Client: The target is a bacterial LptE family protein: MFSVITNPLIRQGAVLVVLLGLGCGYRYVDSRGVFGPDVSRIEIDPLQNNSSEPGFGRMLGDALVEEFARRGILTPVYGGGAAADLVLSGVVHDVEVIPAAFSSVALTIEDRLLVTLDVSVQNASTGQEVWRHTRLEVRERFQSSPDVQVYQSNKEQALRRLTSEIAGRIHDELFQKF

The starting design is a 77-residue minibinder: IIKLIKKLIRIAQQLKKKGKRISKKELIKLVKKLQKELFKLIRQLRKQGKSKKEVQKIIQQVRSVLFLVIRLIQQIQ

Folding the sequences together gives this model.
């Protein structure tokens, strides 16, 4: 009885041990905090919006909060002050809608959002810049429509995808520097 | 852009006269040409420093015409 049970259990146990060992080796960064042991909170305020797209700075700020919360390495905070260890800031220079493509198969016209921004992260207590990206450009396509409500809905969805993409890229670049 | 609009008016008149004799392929070629000409016009207007509002107005006018042609293509199927 034990010999039959222990043979299958030993093989399953060996695979589990190997998988646990490999997993530990691959997740080194999350255990320590890249910016040091005392840096855990990042202030994310709405970015300055120099574009003609209303509310984009707030939308991008919200997407950044969601992304940092999802990643779980730095905790996003509002209101700043003594609670934050890092401050993320930036300027949205332009949000532009340009023609992108005609699909002869689908009989559709696509537009493209093009966003240009500066973004940086500073130490909240010293003011030292720890990371910066100037002239970050991101593009997102959406289907154009002759119906105004459909067009605005498609554009809004594209703006949300674009802010999520920017937030993911900012988070990736912030930690890749190290 | 006025030349492109006049061409579209002429094509619409041809569709009335010929009924459904204008081919789907010809209308698709026209949409592609108009989109390409729109890209050229936008680039030229940006080089001349024209206002973004004026450029967007032109884009919307051409877009409206493109959707009209696309609707005609769909009716031929």
């Amino acid at each position: 009885m034990f010999s039959v049970i222990t043979n299958p259990l030993i093989r399953q146990g060996a695979v589990l041990v190997v998988l646990l060992g490999l997993g530990c080796g691959y997740r080194y960064v999350d255990s320590r905090g890249v910016f040091g042991p005392d840096v855990s909170r990042i202030e994310i305020d709405p970015l300055q919006n120099n574009s003609s797209e209303p509310g984009f700075g707030r939308m991008l700020g919200d997407a950044l909060v969601e992304e940092f919360a999802r990643r779980g390495i730095l905790t996003p905070v509002y209101g700043g002050g003594a609670a934050a260890d890092l401050v993320l800031s930036g300027v949205v220079h332009d949000v532009e809608v340009i023609p992108a493509a005609f699909s002869s198969v689908a009989l559709t016209i696509e537009d493209r959002l093009l966003v240009t921004l500066d973004v940086s992260v500073q130490n909240a207590s010293t003011g030292q810049e720890v990371w910066r990206h100037t002239r970050l450009e991101v593009r997102e396509r959406f289907q154009s429509s002759p119906d105004v409500q459909v067009y605005q809905s498609n554009k809004e969805q594209a703006l949300r995808r674009l802010t999520s993409e920017i937030a993911g890229r900012i988070h990736d670049e912030l930690f890749q520097k190290f | 852009i006025i030349k492109l609009i006049k061409k579209l008016i002429r094509i619409a008149q041809q569709l009335k006269k010929k009924g459904k004799r204008i081919s789907k392929k010809e209308l698709i070629k026209l949409v592609k040409k108009l989109q390409k000409e729109l890209f050229k016009l936008i680039r030229q207007l940006r080089k001349q420093g024209k206002s973004k509002k004026e450029v967007q107005k032109i884009i919307q006018q051409v877009r409206s015409v493109l959707f009209l042609v696309i609707r005609l293509i769909q009716q031929i199927q």

Where do they meet?

Consultant: The binder's second and third helices cover the target's strand residues Asp94, Glu96 to Phe102, Leu107, Ile109 and Asp111, plus loop residues Ser104 and Ser144 to Pro146, near helical Tyr151. Every structure and outcome here is a model's prediction, plausible but untested by experiment.

Client: Binder Phe67 rests against target Ile109 and Ser144 to Pro146. Would you keep the F67Y mutant or drop it?

Consultant: Drop it; predicted binding suffers, and no reliable pose emerges. The added hydroxyl may not fit against that loop.

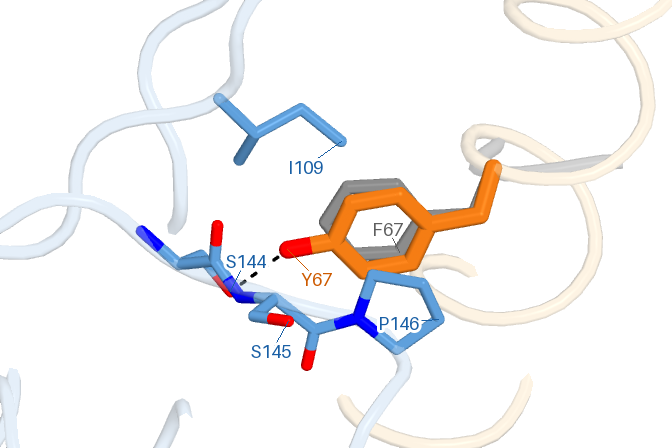
F67Y beside target Ile109 and Ser144 to Pro146, with the old side chain gray, the new orange and target residues blue. Each close-up shows one of several predicted models, with close polar atoms joined by dashes; the discussion ignores those that don't recur across predictions.

Client: Binder Lys6 has no stable contact, Leu38 touches target Pro99, and Arg46 pairs with target Glu96. Does the K6R, L38I, R46K mutant bind more tightly than the current lead?

Consultant: No; predicted binding is weaker, with no dependable placement. These mutations are conservative, and none can be blamed individually.

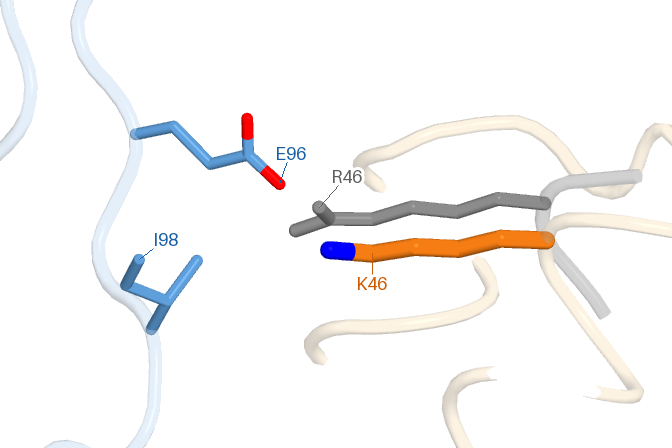
R46K, overlaid on the earlier pose, near target Glu96 and Ile98.

Client: Should L38N, changing that leucine on target Pro99, be avoided?

Consultant: Not necessarily; it's predicted to be neutral, so the lead stays. Asparagine still touches Pro99, and binder Arg63 gains a hydrogen bond to target Tyr151. Position 38 apparently needn't be hydrophobic.

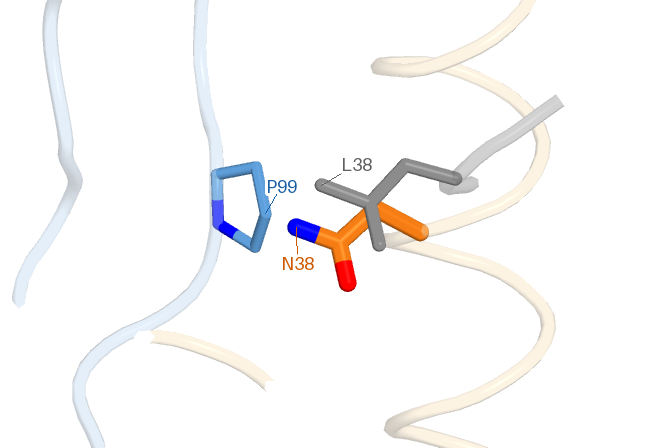
L38N beside target Pro99.

Client: Would R46V, replacing the salt-bridge partner of target Glu96, make the binder better?

Consultant: Probably not; it looks worse, and the model cannot dock it convincingly. Short, uncharged valine cannot form that bridge, which may explain the loss.

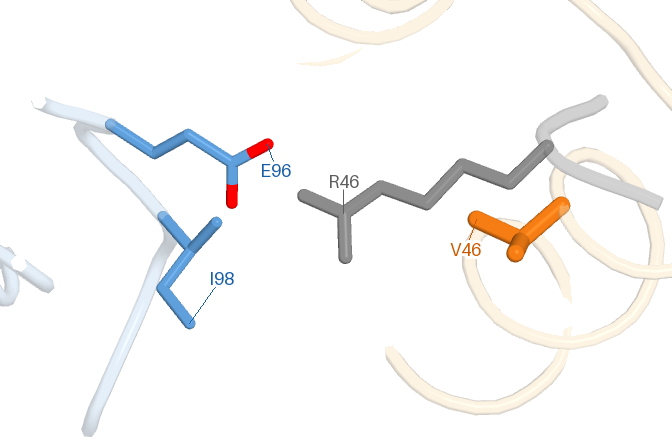
R46V near target Glu96 and Ile98.

Client: Binder Leu38, Phe39 and Ile42 touch target Pro99, while Phe67 meets target Ile109 and the Ser144 loop. Keep or drop L38Y, F39A, I42V and F67V together?

Consultant: Drop them; modelled binding suffers and the pose is uncertain. Three mutations shrink hydrophobic side chains, possibly leaving gaps, but their effects can't be separated.

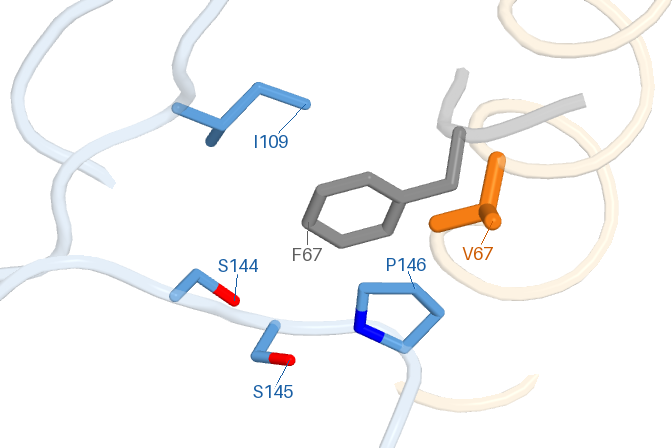
F67V, overlaid on the earlier pose, near target Ile109 and Ser144 to Pro146.

Client: Binder Arg63 pairs with target Asp111. Leu66 touches target Ile109, Gln74 target Leu107, and Ile70 both of those plus Phe102. Does R63H, L66I, I70W, Q74K tighten binding?

Consultant: No; it's predicted to weaken, without a trustworthy pose. Histidine probably gives up the salt bridge and tryptophan may crowd the patch, though neither is tried alone.

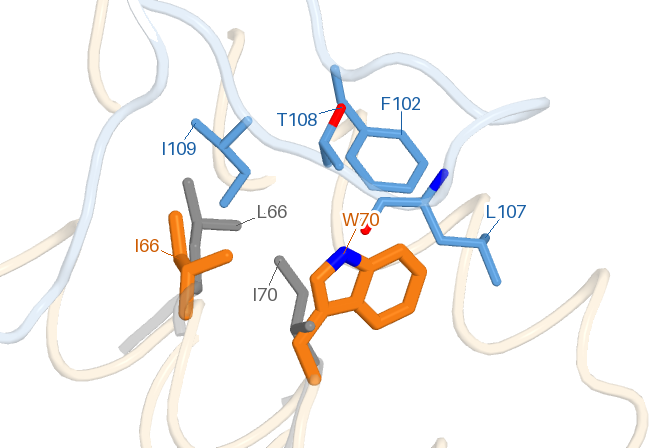
I70W and L66I near target Phe102, Leu107 and Ile109.

Client: Should L66M, at the leucine against target Ile109, be avoided?

Consultant: No, it greatly boosts predicted binding, and this mutant becomes the current lead. Methionine still meets Ile109, while binder Ile70 loses target Leu107. The contacts don't explain so large a gain; perhaps a flexible, unbranched chain fits more snugly.

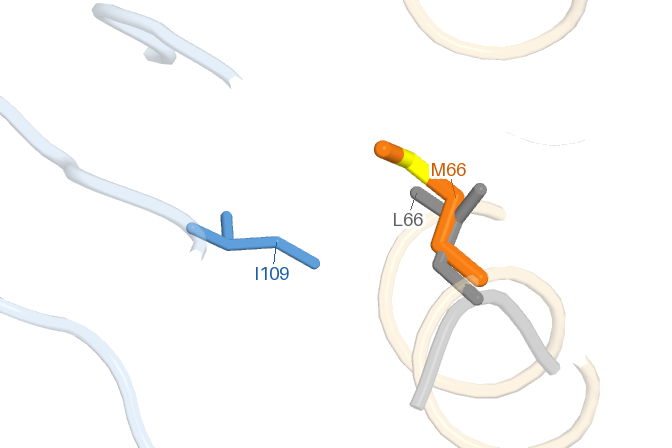
L66M beside target Ile109.

Client: Binder Val31 touches target Phe102, Met66 and Phe67 share target Ile109, and Gln74 grazes target Leu107. Would V31T, M66W, F67A and Q74M improve things?

Consultant: Probably not; the prediction is far worse, with no credible pose. Losing both the favorable methionine and the ring against the target's Ser144 loop is a plausible cause.

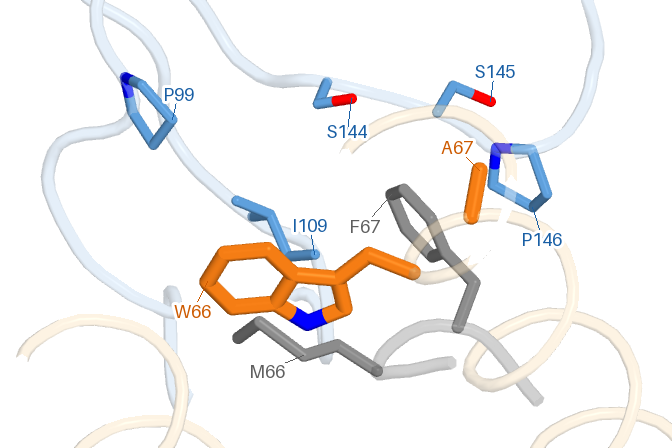
F67A and M66W near target Pro99, Ile109 and Ser144 to Pro146.

Client: Binder Gly19 makes no lasting contact, and Lys32 touches target Phe102. Arg63 now meets target Pro99, Ile109, the Glu110 backbone and Asp111. Keep or drop G19A, K32E, R63K?

Consultant: Keep them; predicted binding improves, giving a new lead. Ala19 stays off the target and Glu32 still touches Phe102. Lys63 sheds the other contacts but retains the Asp111 salt bridge and hydrogen-bonds to target Ser144. Its amine seems suited to that polar pair, though credit belongs to the group.

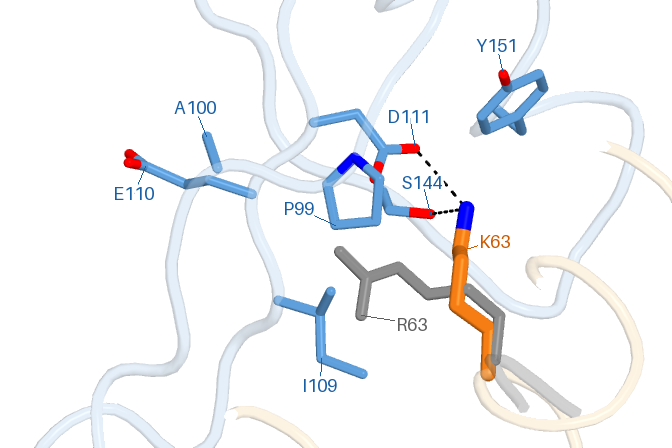
R63K among target Pro99, Ile109, Glu110, Asp111 and Ser144.

Client: Binder Gln35 touches target Ala101 and Phe102, Arg46 pairs with target Glu96, and Lys17 and Val55 lack steady contacts. Does K17D, Q35F, R46K, V55I bind more tightly than the current lead?

Consultant: Yes, in the model, and all four carry forward. Phe35 spans target Pro99 to Phe102, although binder Ile42 loses Pro99. Lys46 keeps the salt bridge, while Asp17 and Ile55 remain uninvolved. A ring covering that nonpolar stretch is a likely contributor, but isn't isolated.

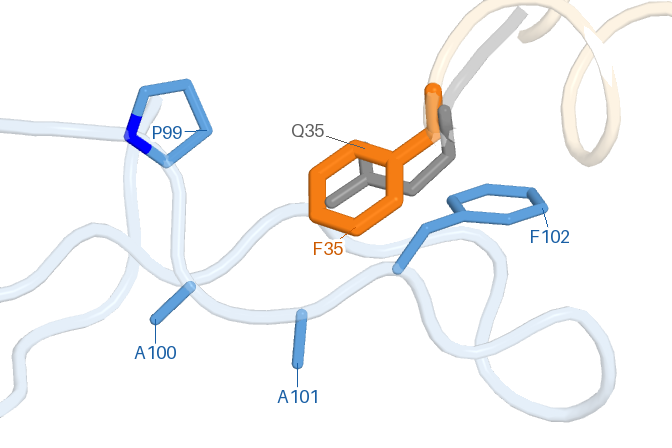
Q35F beside target Pro99, Ala100, Ala101 and Phe102.

Client: Binder Lys3 has no regular partner, and Phe39 now touches target Pro99 and Ala100. Should K3H with F39L be avoided?

Consultant: No, the pair boosts computed binding and joins the lead. His3 stays clear, and Leu39 touches only Pro99. Binder Ile42 regains Pro99, while Ile70 loses target Phe102 and Ile109. Leucine may fit better beside binder Phe35, but the contacts give no clear explanation.

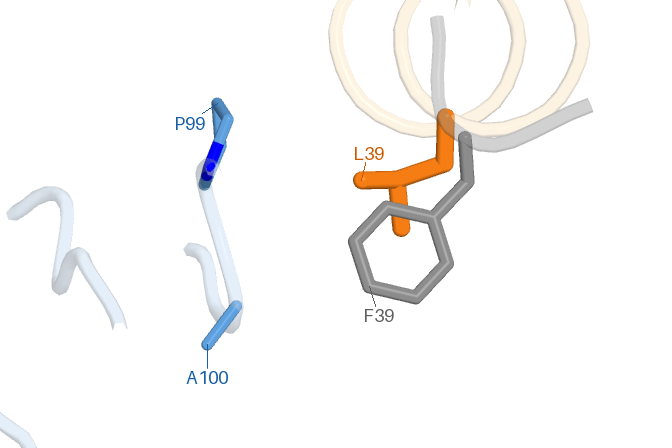
F39L beside target Pro99 and Ala100.

Client: Binder Leu39 lies on target Pro99; Gln13, Gln14 and Lys50 have no stable contacts. Would Q13E, Q14E, L39I and K50V make the binder better?

Consultant: Probably not; predicted binding looks unchanged, so the lead stands. Ile39 maintains the contact and the others add none, suggesting either medium-sized hydrophobe serves.

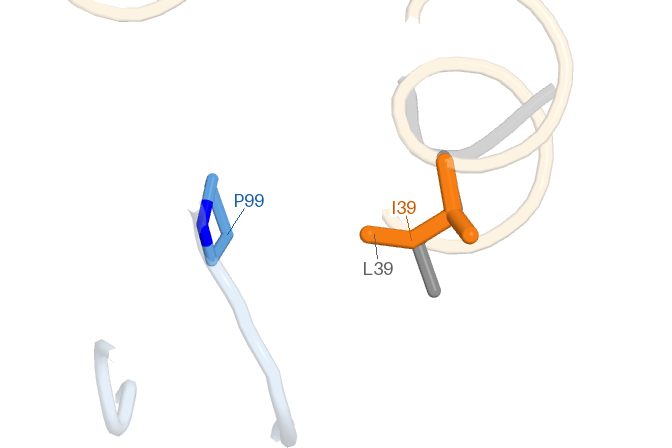
L39I beside target Pro99.

Client: Binder Phe35 covers target Pro99 to Phe102, and Ile59 touches Pro99. Keep or drop F35K with I59H?

Consultant: Drop them; predicted binding suffers. Lys35 reaches only target Ala101. His59 touches target Val97 to Pro99 and hydrogen-bonds to Asp111. Binder Leu38 and Ile70 gain contacts, while Ile28 loses target Leu107. The additions apparently can't offset losing the aromatic cover, though histidine could also be costly.

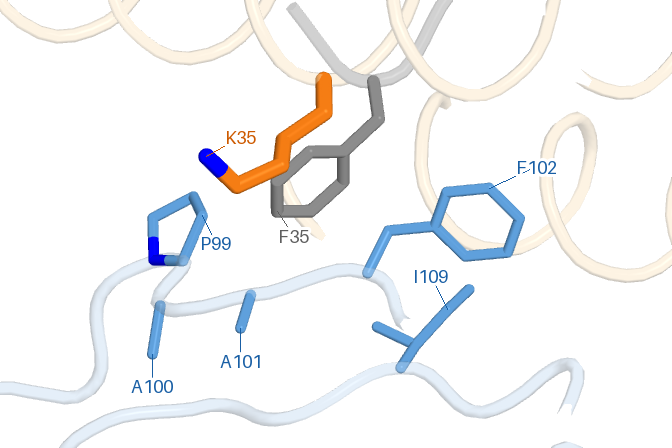
F35K near target Pro99 to Phe102 and Ile109.

Client: Binder Glu32 touches target Phe102, and Phe67 still meets target Ile109 and the Ser144 loop. Does E32R with F67N bind more tightly?

Consultant: No; predicted binding is far weaker, and the binder sits differently. Arg32 pairs with target Asp111, while Asn67 only brushes Phe102. Every mutant replacing Phe67 has fared worse, suggesting its ring anchors the pose.

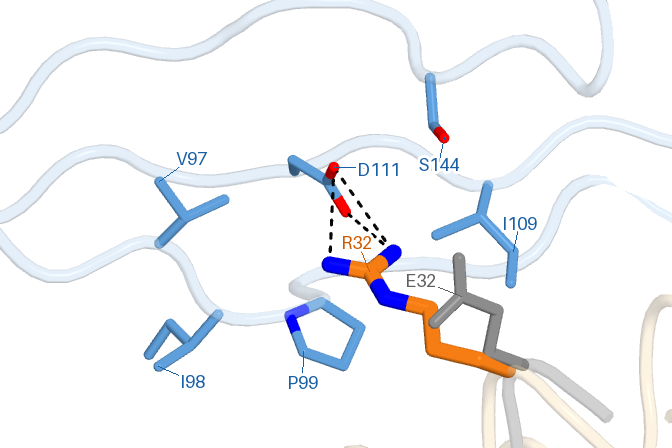
E32R, with the two models superimposed, near target Val97 to Pro99, Ile109, Asp111 and Ser144.

Client: Binder Gln14 lacks a steady contact, and Gln74 skims target Leu107. Should Q14E with Q74K be avoided?

Consultant: Not necessarily; the pair is predicted to be neutral, and isn't adopted. Glu14 stays away, and Lys74 lies more fully against Leu107, a contact that seems to add little.

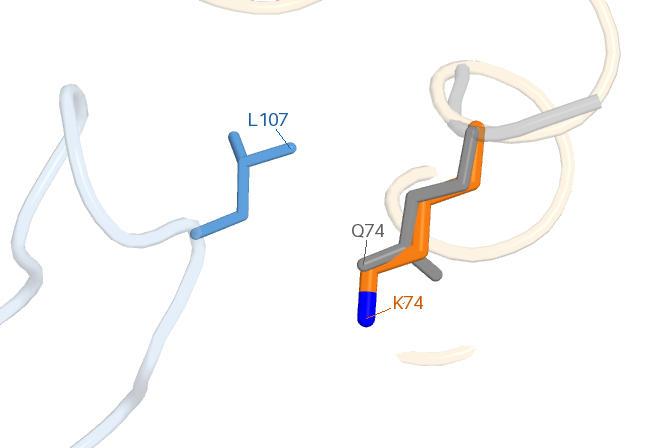
Q74K beside target Leu107.

Client: Neither binder Lys36 nor Lys53 consistently touches the target. Would K36E with K53Q make the binder better?

Consultant: Probably not; the prediction looks unchanged. Neither replacement reaches the target, which probably explains it, although binder Ile70 regains target Phe102.

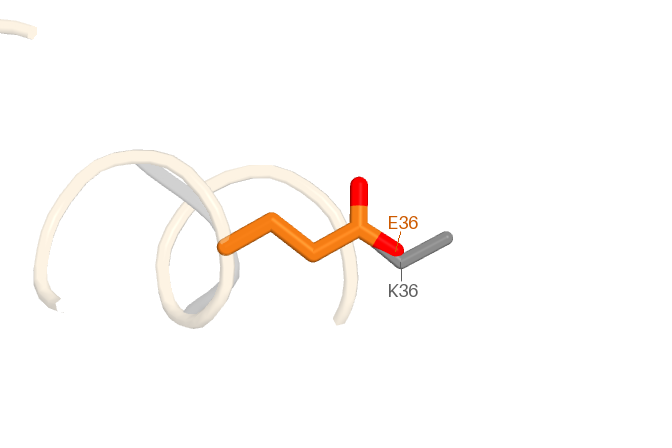
K36E, with no target residue close enough to draw.

Client: Which design is best overall?

Consultant: The current lead, carrying K3H, K17D, G19A, K32E, Q35F, F39L, R46K, V55I, R63K and L66M. It has a confidently modelled interface and far better predicted binding than the start.

Its sequence is: IIHLIKKLIRIAQQLKDKAKRISKKELIKLVEKLFKELLKLIRQLKKQGKSKKEIQKIIQQVKSVMFLVIRLIQQIQ

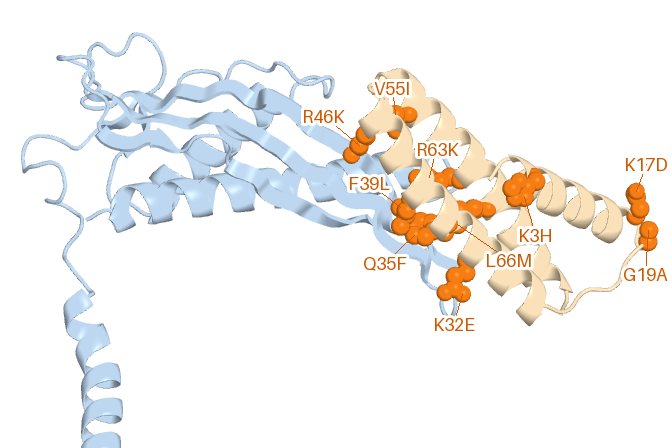
The final complex, with the target pale blue, the binder pale orange and changed side chains as orange spheres.

Client: What does this target want from a binder?

Consultant: The predictions favor hydrophobic cover flanked by positive charges. The strongest single-mutation evidence supports binder Met66, finally against target Phe102 and Ile109, and Phe67, against Ile109 and the Ser144 loop. Combined mutations support a ring at binder position 35 over target Pro99 to Phe102, and leucine or isoleucine at 39. Binder Ile28, Val31, Ile42, Ile59 and Ile70 complete the nonpolar surface, though none is changed alone.

Binder lysines 46, 52 and 63 pair with target Glu96, Asp94 and Asp111 respectively, and binder Gln56 hydrogen-bonds to the target's Val97 backbone. Binder positions 38 and 74 appear more forgiving.

The predictions argue against replacing Phe67, even with tyrosine, or putting a short, uncharged residue at 46. More tentatively, they disfavor tryptophan at 66 or 70 and lysine at 35.